# Nanobody substitutions against an Xcc1710-like domain-containing protein

The target, an Xcc1710-like domain-containing protein: MPLNQEHPDYTYALRAADGRHAKVNEQILQQSFILMPDELVEHWPVPSLGQLQPAHMDAVLALNPAVILLGTGERQQFPSTDVLAACLTRGIGLEAMTNAAAARTYNVLASEGRRVALAMIVGG

The starting nanobody, with each chain numbered sequentially from its first residue: QVKLEESGGGLVQAGGSLRLSCAASGRTFSSSAMGWFRQTPGKERELVAAIFDPGGILHYADSVKGRFTISRDNAKSTVYLQMNSLKPEDTAVYYCAAIDPLVLKFYWGPGTQVTVSS

Folding the sequences together gives this model.
Amino acid sequence: MPLNQEHPDYTYALRAADGRHAKVNEQILQQSFILMPDELVEHWPVPSLGQLQPAHMDAVLALNPAVILLGTGERQQFPSTDVLAACLTRGIGLEAMTNAAAARTYNVLASEGRRVALAMIVGG
Amino acid sequence: QVKLEESGGGLVQAGGSLRLSCAASGRTFSSSAMGWFRQTPGKERELVAAIFDPGGILHYADSVKGRFTISRDNAKSTVYLQMNSLKPEDTAVYYCAAIDPLVLKFYWGPGTQVTVSS
Repeated sequence: MPLNQEHPDYTYALRAADGRHAKVNEQILQQSFILMPDELVEHWPVPSLGQLQPAHMDAVLALNPAVILLGTGERQQFPSTDVLAACLTRGIGLEAMTNAAAARTYNVLASEGRRVALAMIVGG
Repeated sequence: QVKLEESGGGLVQAGGSLRLSCAASGRTFSSSAMGWFRQTPGKERELVAAIFDPGGILHYADSVKGRFTISRDNAKSTVYLQMNSLKPEDTAVYYCAAIDPLVLKFYWGPGTQVTVSS
């Protein structure tokens, strides 16, 4: 269940998310994307978790986040340890969760002023 | 707050062994990842070994595979790094790190010096 914030104090809020689409403010996204409170990267070339490689995290890490949330679709799934290590090497943790949970957690962290990056896998 | 403190560093001859410990203290602690980093002067800090949860899945840098073993005692909130067949190139400050999944924060210890003499 996405968080509903009637009056967010950051630019991009997650309004809804599942494994096939997400609503960022009024925009519907049907492909994987990267979101920061102040920036949206609409295309992230990771259509499924099984295709996620360490190098795909370069685009996320380039945004200099303090924490990464990985939305893995309708079910919580876990990336390879190589993907996790690519983030950890930079001193940045990655937490994998369902897209719905990631959207809720993202909104909370963004409202707290934290530099959260949400990398959401949307496919289908 | 979680605090990490390393111990077990020191001077050792090449070919020797050391065991590092990292104790977590503060509130009841759980982690999604714990690991060891090292840093030599003039270089960026590098990941040496990590334990990723769930599953306790281990990861090692290529430079230490077969020589170092990471392990953990969850009851004591402690992670260990057994370092065998040490080389002068392993000389560095070794840092413990952990991710607290409750608050989604990354914590570092202050580091412990390991010096391997030839």

Both the structures and the effects on binding described here are computed estimates; no experiment has tested them.

## V103A

V103 sits in CDR3, where its backbone hydrogen-bonds to the target's R114. The substitution trims the side chain to alanine. Predict the direction in which V103A shifts affinity for the target.

Neither direction; affinity is predicted to stay about the same, and V103 is kept. A103 makes the same backbone hydrogen bond to R114. That contact doesn't depend on the side chain, which probably explains the tolerance.

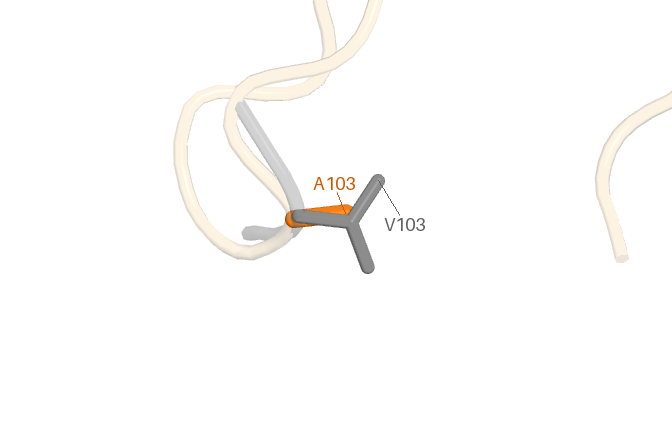
Close-up of V103A, with the old side chain in gray and the new one in orange; no target residue is close enough to be drawn. The close-ups each come from a single predicted structure, whose polar contacts are dashed; the text goes by what most predictions agree on, which may be fewer bonds.

## I99F

I99, also in CDR3, rests against the target's L88 and G93. Phenylalanine replaces it. Would you be able to tell me whether I99F damages the interface between this binder and the target?

No, it is predicted to benefit binding, and F99 joins the running best. The new ring touches V67 and G93 of the target, giving up L88. A larger, aromatic side chain probably suits this greasy surface better.

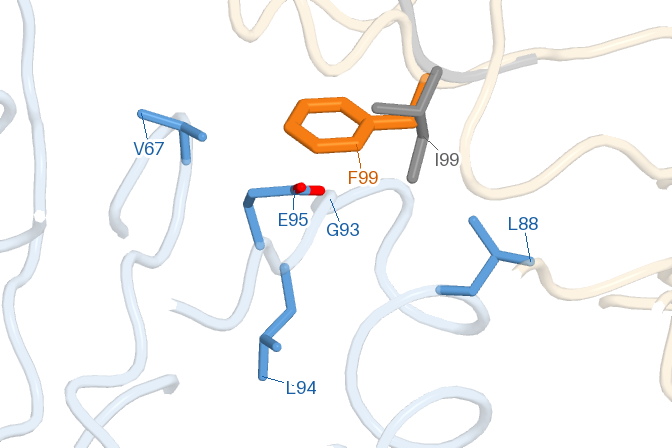
Close-up of I99F with the target's V67, L88, G93, L94 and E95.

## F52I, F99I and P101G

In CDR2, F52 lies across the target's T81, L84, A85 and L88. In CDR3, F99 covers V67 and G93, while P101 only grazes E95. This mutant changes all three, returning position 99 to isoleucine. With respect to the target, is it predicted to be an improvement on the running best?

No, a large step backward, so none of the three is kept. The model finds no dependable placement for the altered residues. Two aromatic rings are lost together, which may weaken the greasy contact, but the separate contributions can't be told apart.

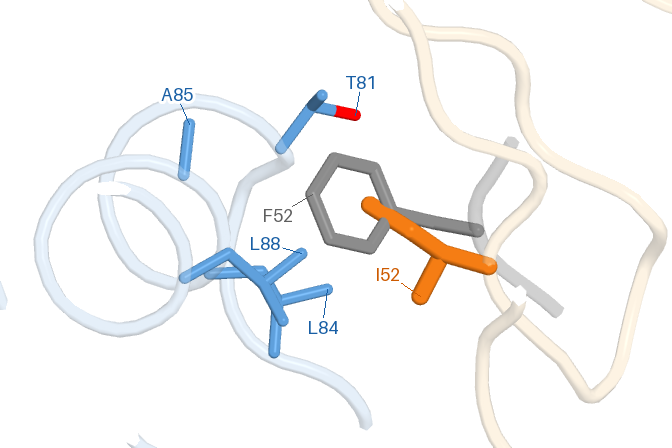
Close-up of F52I with the target's T81, L84, A85 and L88.

## S32E, A33P and F106I

Two of these substitutions fall in CDR1: S32 is just within reach of the target's E95, and A33 touches L88. The third is in CDR3, where F106 contacts L88, G91 and G93. Rank the mutant against the running best: which is predicted to bind the target more strongly?

The running best, by a wide margin, and it stands unchanged. E32 and P33 have no lasting contact with the target, while I106 touches G91 and I92. Placing E32's negative charge near the target's negative E95 may contribute, though the three effects can't be separated.

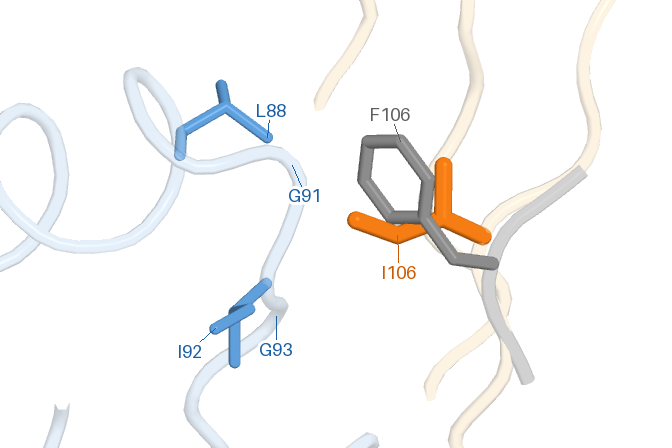
Close-up of F106I with the target's L88, G91, I92 and G93.

## F106M

Here F106 changes alone, to methionine, starting from its contacts with the target's L88, G91 and G93. Predict the direction in which F106M shifts affinity for the target.

Upward, and by a large step; M106 is carried forward. It keeps L88 and G91 but gives up G93. Elsewhere, the binder's F99 gains the target's L94, and its W108 gains G91. Methionine's flexible, unbranched chain may fit better here, although these modest contact changes don't fully explain so large a predicted gain.

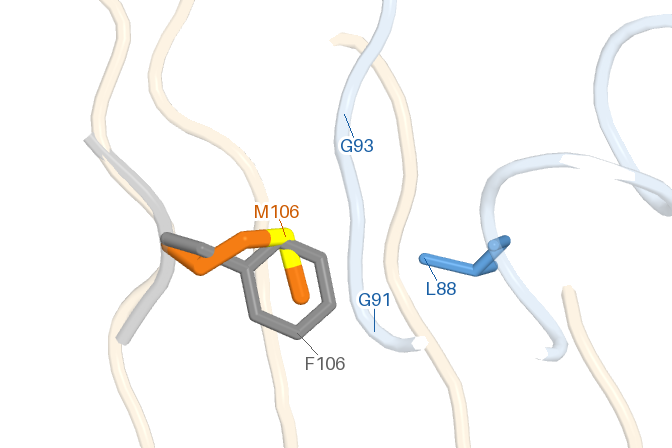
Close-up of F106M with the target's L88, G91 and G93.

## V103S

Position 103 returns, this time with a small polar side chain replacing valine. V103 still offers the target's R114 a backbone hydrogen bond. Would you be able to tell me whether V103S damages the interface?

No, binding is predicted to hold at about the same level, and V103 stays. S103 preserves the backbone bond. The binder's S32 also gains a hydrogen bond to the target's E95, and F99 touches that residue too, yet the prediction doesn't improve. Side-chain polarity seems to matter little at 103.

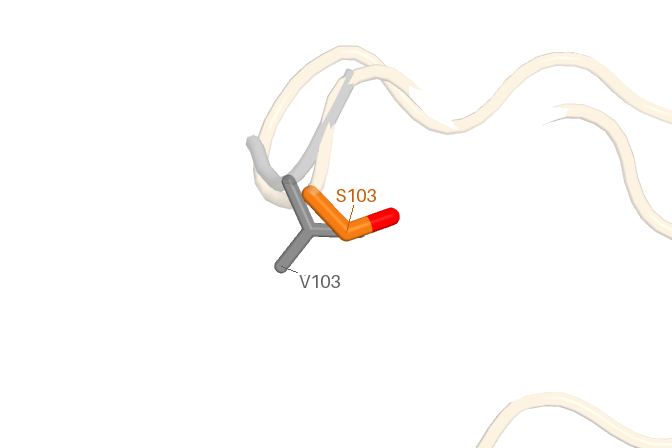
Close-up of V103S; no target residue is close enough to be drawn.

## A50M

A50 is a small CDR2 residue that just meets the target's L88. Methionine is much longer. With respect to the target, is the A50M mutant predicted to be an improvement on the running best?

No, it is far worse, and A50 remains. M50 does make fuller contact with L88, but the binder's L47 loses the target's T89 and its F52 loses A85. The likely reason is crowding: the added bulk seems to disturb its neighbors.

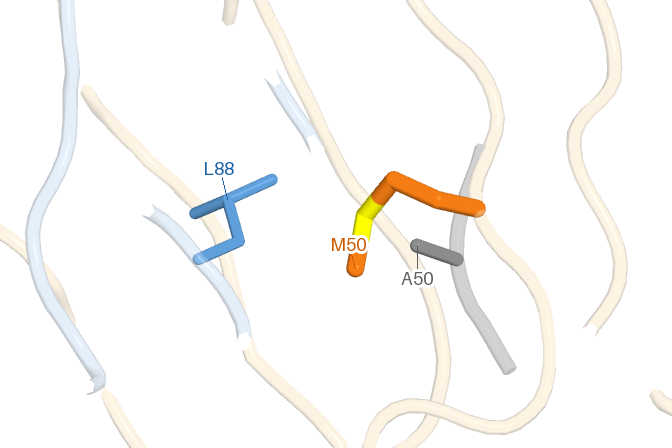
Close-up of A50M with the target's L88.

## K105I

K105, in CDR3, lies against the target's R114. Isoleucine removes its positive charge. Rank K105I against the running best: which is predicted to bind the target more strongly?

Neither; they look about equivalent, and K105 is retained. I105 has only a slight contact with R114, while the binder's M106 picks up the target's I92. Lysine and arginine are both positively charged, so losing that pairing probably costs little.

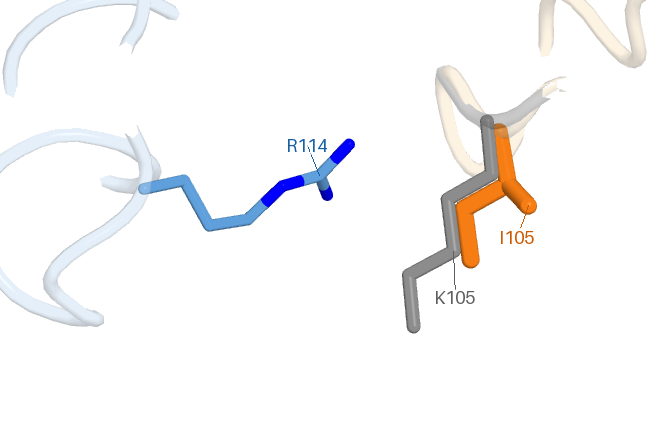
Close-up of K105I with the target's R114.

## S32H, P54V and H59R

S32 in CDR1 sits at the edge of the target's E95. In CDR2, P54 touches F78 and H59 touches A85. All three change together. Predict the direction in which this mutant shifts affinity for the target.

Downward, by a large step, so none is adopted. H32 gains a hydrogen bond to E95, and R59 forms a salt bridge with the target's D82, but V54 loses its hold on the target. The new polar contacts evidently don't compensate in the prediction; which substitution does the harm is unresolved.

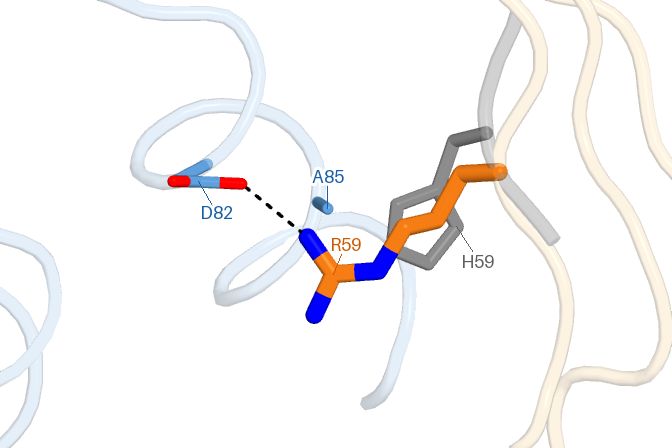
Close-up of H59R with the target's D82 and A85.

## L104Q

L104, in CDR3, reaches the target's L69, E95 and L109, and its backbone hydrogen-bonds to R114. Glutamine is similar in length but polar. Would you be able to tell me whether L104Q damages the interface?

Yes, binding is predicted to suffer, and L104 stays. Q104 touches V67 and L109, gains a hydrogen bond to E95 and keeps the backbone bond to R114. Burying a polar group among greasy residues probably costs more than the new bond returns.

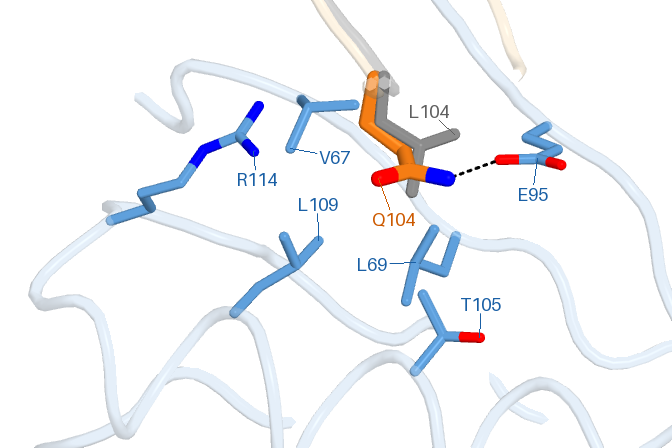
Close-up of L104Q with the target's V67, L69, E95, T105, L109 and R114.

## F52Y

F52 in CDR2 still spans the target's T81, L84, A85 and L88. Tyrosine keeps the ring and adds a hydroxyl. With respect to the target, is F52Y predicted to be an improvement on the running best?

No, a step backward; F52 is kept. Y52 touches only L84. The binder's F37 gains the target's G91, but P54 loses F78 and H59 loses A85. The extra polar group probably sits poorly on this largely greasy helix surface.

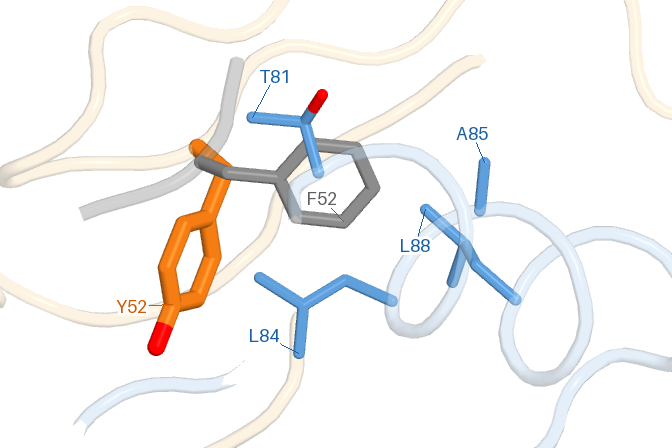
Close-up of F52Y with the target's T81, L84, A85 and L88.

## I57L, F99L and L104W

I57 in CDR2 touches the target's T81. In CDR3, F99 covers V67, G93 and L94, while L104 contacts L69, E95 and L109 and makes its backbone bond to R114. Rank this mutant against the running best: which is predicted to bind the target more strongly?

The running best does, and it carries on unaltered. L57 keeps T81, L99 shifts to L88 and G93, and W104 reaches V67, L109 and R114 with a hydrogen bond to E95. The binder's H59 also gains D82, but the backbone bonds from 103 and 104 to R114 disappear. Their loss may contribute; no single substitution can be blamed.

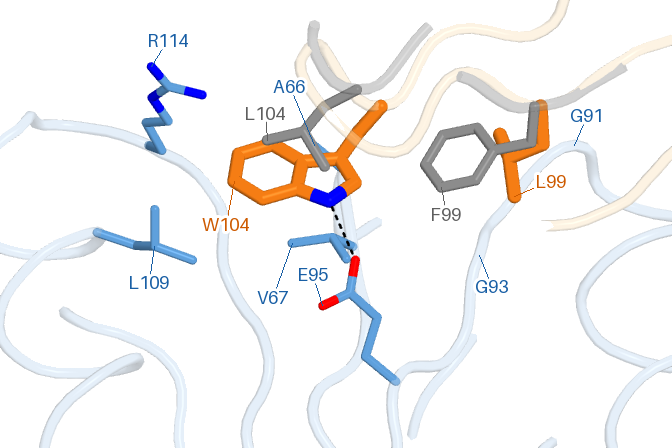
Close-up of L104W and F99L, the old binder laid onto the new pose, with the target's A66, V67, G91, G93, E95, L109 and R114.

## F99H, V103Y and M106R

This mutant alters three CDR3 residues: F99 on the target's V67, G93 and L94; V103 with its backbone bond to R114; and M106 on L88 and G91. Predict the direction in which it shifts affinity for the target.

Downward, by a large step, and all three are dropped. The model can't place the new residues reliably. Arginine's charge at greasy position 106 is a plausible problem, but the combination hides its share.

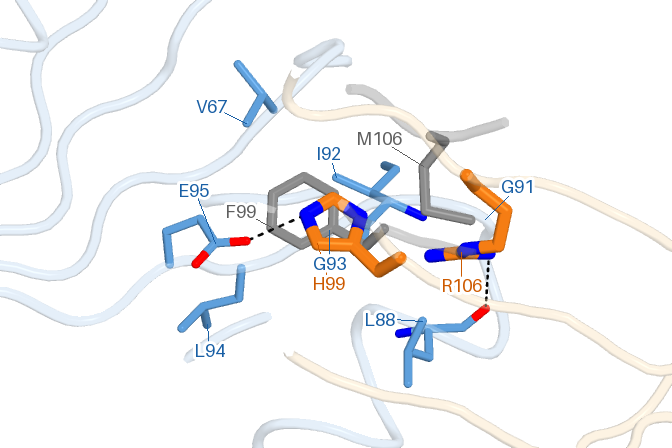
Close-up of M106R and F99H with the target's V67, L88, G91, I92, G93, L94 and E95.

## H59R, F99E and L104S

H59 touches the target's A85; F99 lies on V67, G93 and L94; L104 contacts L69, E95 and L109, plus R114 through its backbone. Would you be able to tell me whether changing all three damages the interface?

Yes, binding is predicted to suffer badly, and the running best is unchanged. No trustworthy arrangement emerges for the new residues. Two greasy CDR3 side chains become charged or polar, a likely but unisolated cause.

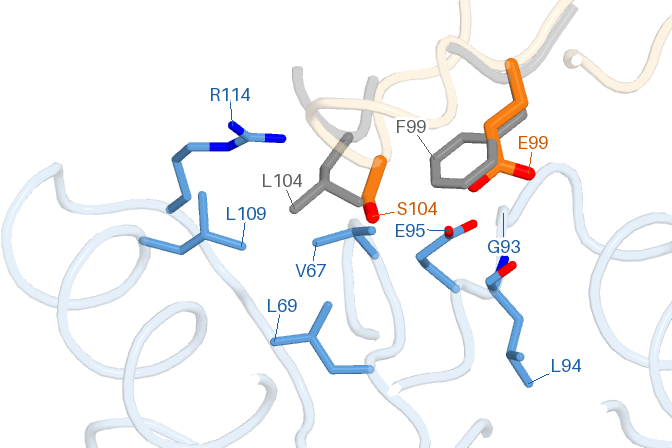
Close-up of F99E and L104S, the mutant laid onto the earlier design's pose, with the target's V67, L69, G93, L94, E95, L109 and R114.

## M34V, P101R and K105I

M34, in CDR1, has no lasting contact with the target. P101 only brushes E95, and K105 lies against R114. With respect to the target, is this mutant predicted to be an improvement on the running best?

Yes, an improvement, and V34, R101 and I105 are all carried forward. R101 forms a salt bridge with E95, S32 gains a hydrogen bond to the same residue, and M106 reaches I92, though L104 loses L69. Opposite charges make R101 a likely contributor. K105I alone was neutral, but the shares of M34V and P101R remain unseparated.

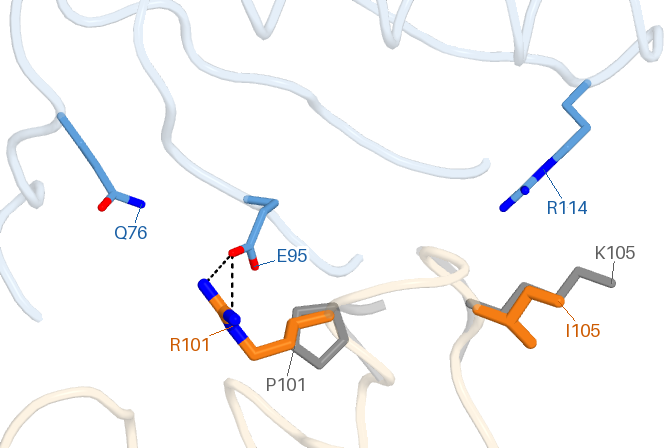
Close-up of P101R and K105I with the target's Q76, E95 and R114.

## F52L, P54L and I57L

All three CDR2 residues face the target: F52 on T81, L84, A85 and L88; P54 on F78; I57 on T81. Each becomes leucine. Rank the mutant against the running best: which is predicted to bind the target more strongly?

The running best, which keeps its original CDR2. L52 retains only T81 and L84, L54 loses contact, and L57 is barely within reach of T81. Leucine is greasy but lacks phenylalanine's broad ring, which may matter at 52; the combined result can't prove it.

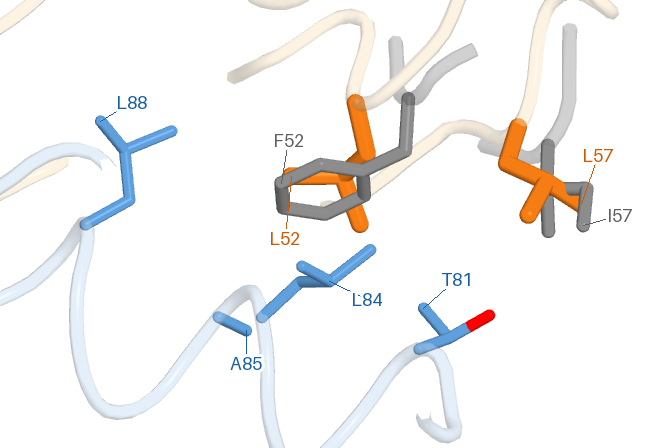
Close-up of F52L and I57L with the target's T81, L84, A85 and L88.

## I57T

Now I57 changes alone, from its contact with the target's T81 to a smaller, partly polar threonine. Predict the direction in which I57T shifts affinity for the target.

Neither direction; affinity is predicted to be about the same, and I57 stays. T57 still touches T81 and adds a hydrogen bond to it. That bond probably offsets the smaller greasy surface.

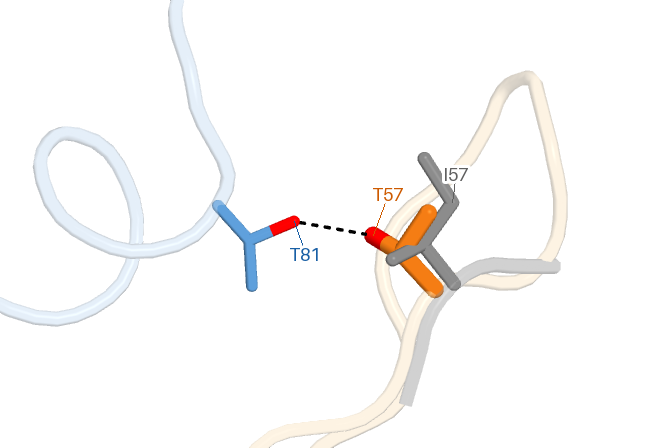
Close-up of I57T with the target's T81.

## The final design

The overall best is the nanobody carrying M34V, I99F, P101R, K105I and F106M, predicted to bind far better than the starting design.

The final nanobody: QVKLEESGGGLVQAGGSLRLSCAASGRTFSSSAVGWFRQTPGKERELVAAIFDPGGILHYADSVKGRFTISRDNAKSTVYLQMNSLKPEDTAVYYCAAFDRLVLIMYWGPGTQVTVSS

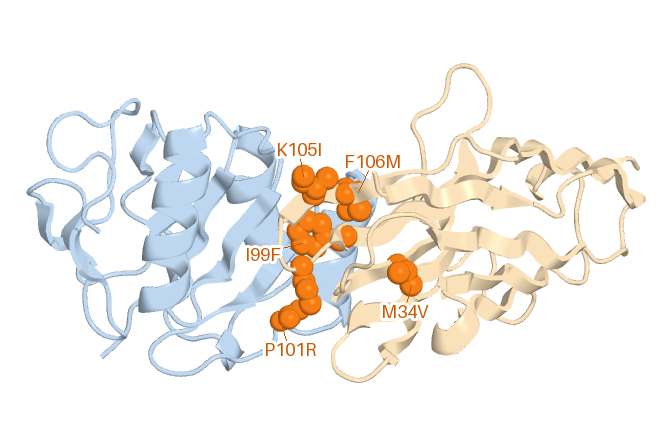
The whole final complex, with the target in pale blue, the binder in pale orange and the side chains that differ from the start as orange spheres.

## What this target wants from a binder

The predictions favor a greasy core with a few well-placed polar contacts at its edge. Position 52 wants phenylalanine across T81, L84, A85 and L88: tyrosine alone is worse, and isoleucine and leucine appear only in losing combinations. Position 99 favors phenylalanine over isoleucine, and 106 strongly favors methionine over phenylalanine. Position 104 favors leucine; glutamine alone is worse despite its added hydrogen bond.

Near the target's E95, a positive side chain at 101 looks promising, though its benefit isn't isolated. At 103, the backbone bond to R114 matters more than the side chain, at least among valine, alanine and serine. Position 105 tolerates lysine or isoleucine, and 57 tolerates isoleucine or threonine.

Avoid bulk at 50, where methionine is predicted to be very costly. Be wary of polar or charged side chains at 99, 104 and 106, and of replacing P54 or H59; apart from L104Q, the evidence for these cautions comes from combined substitutions. A new hydrogen bond or salt bridge isn't enough if the greasy contacts around it are lost.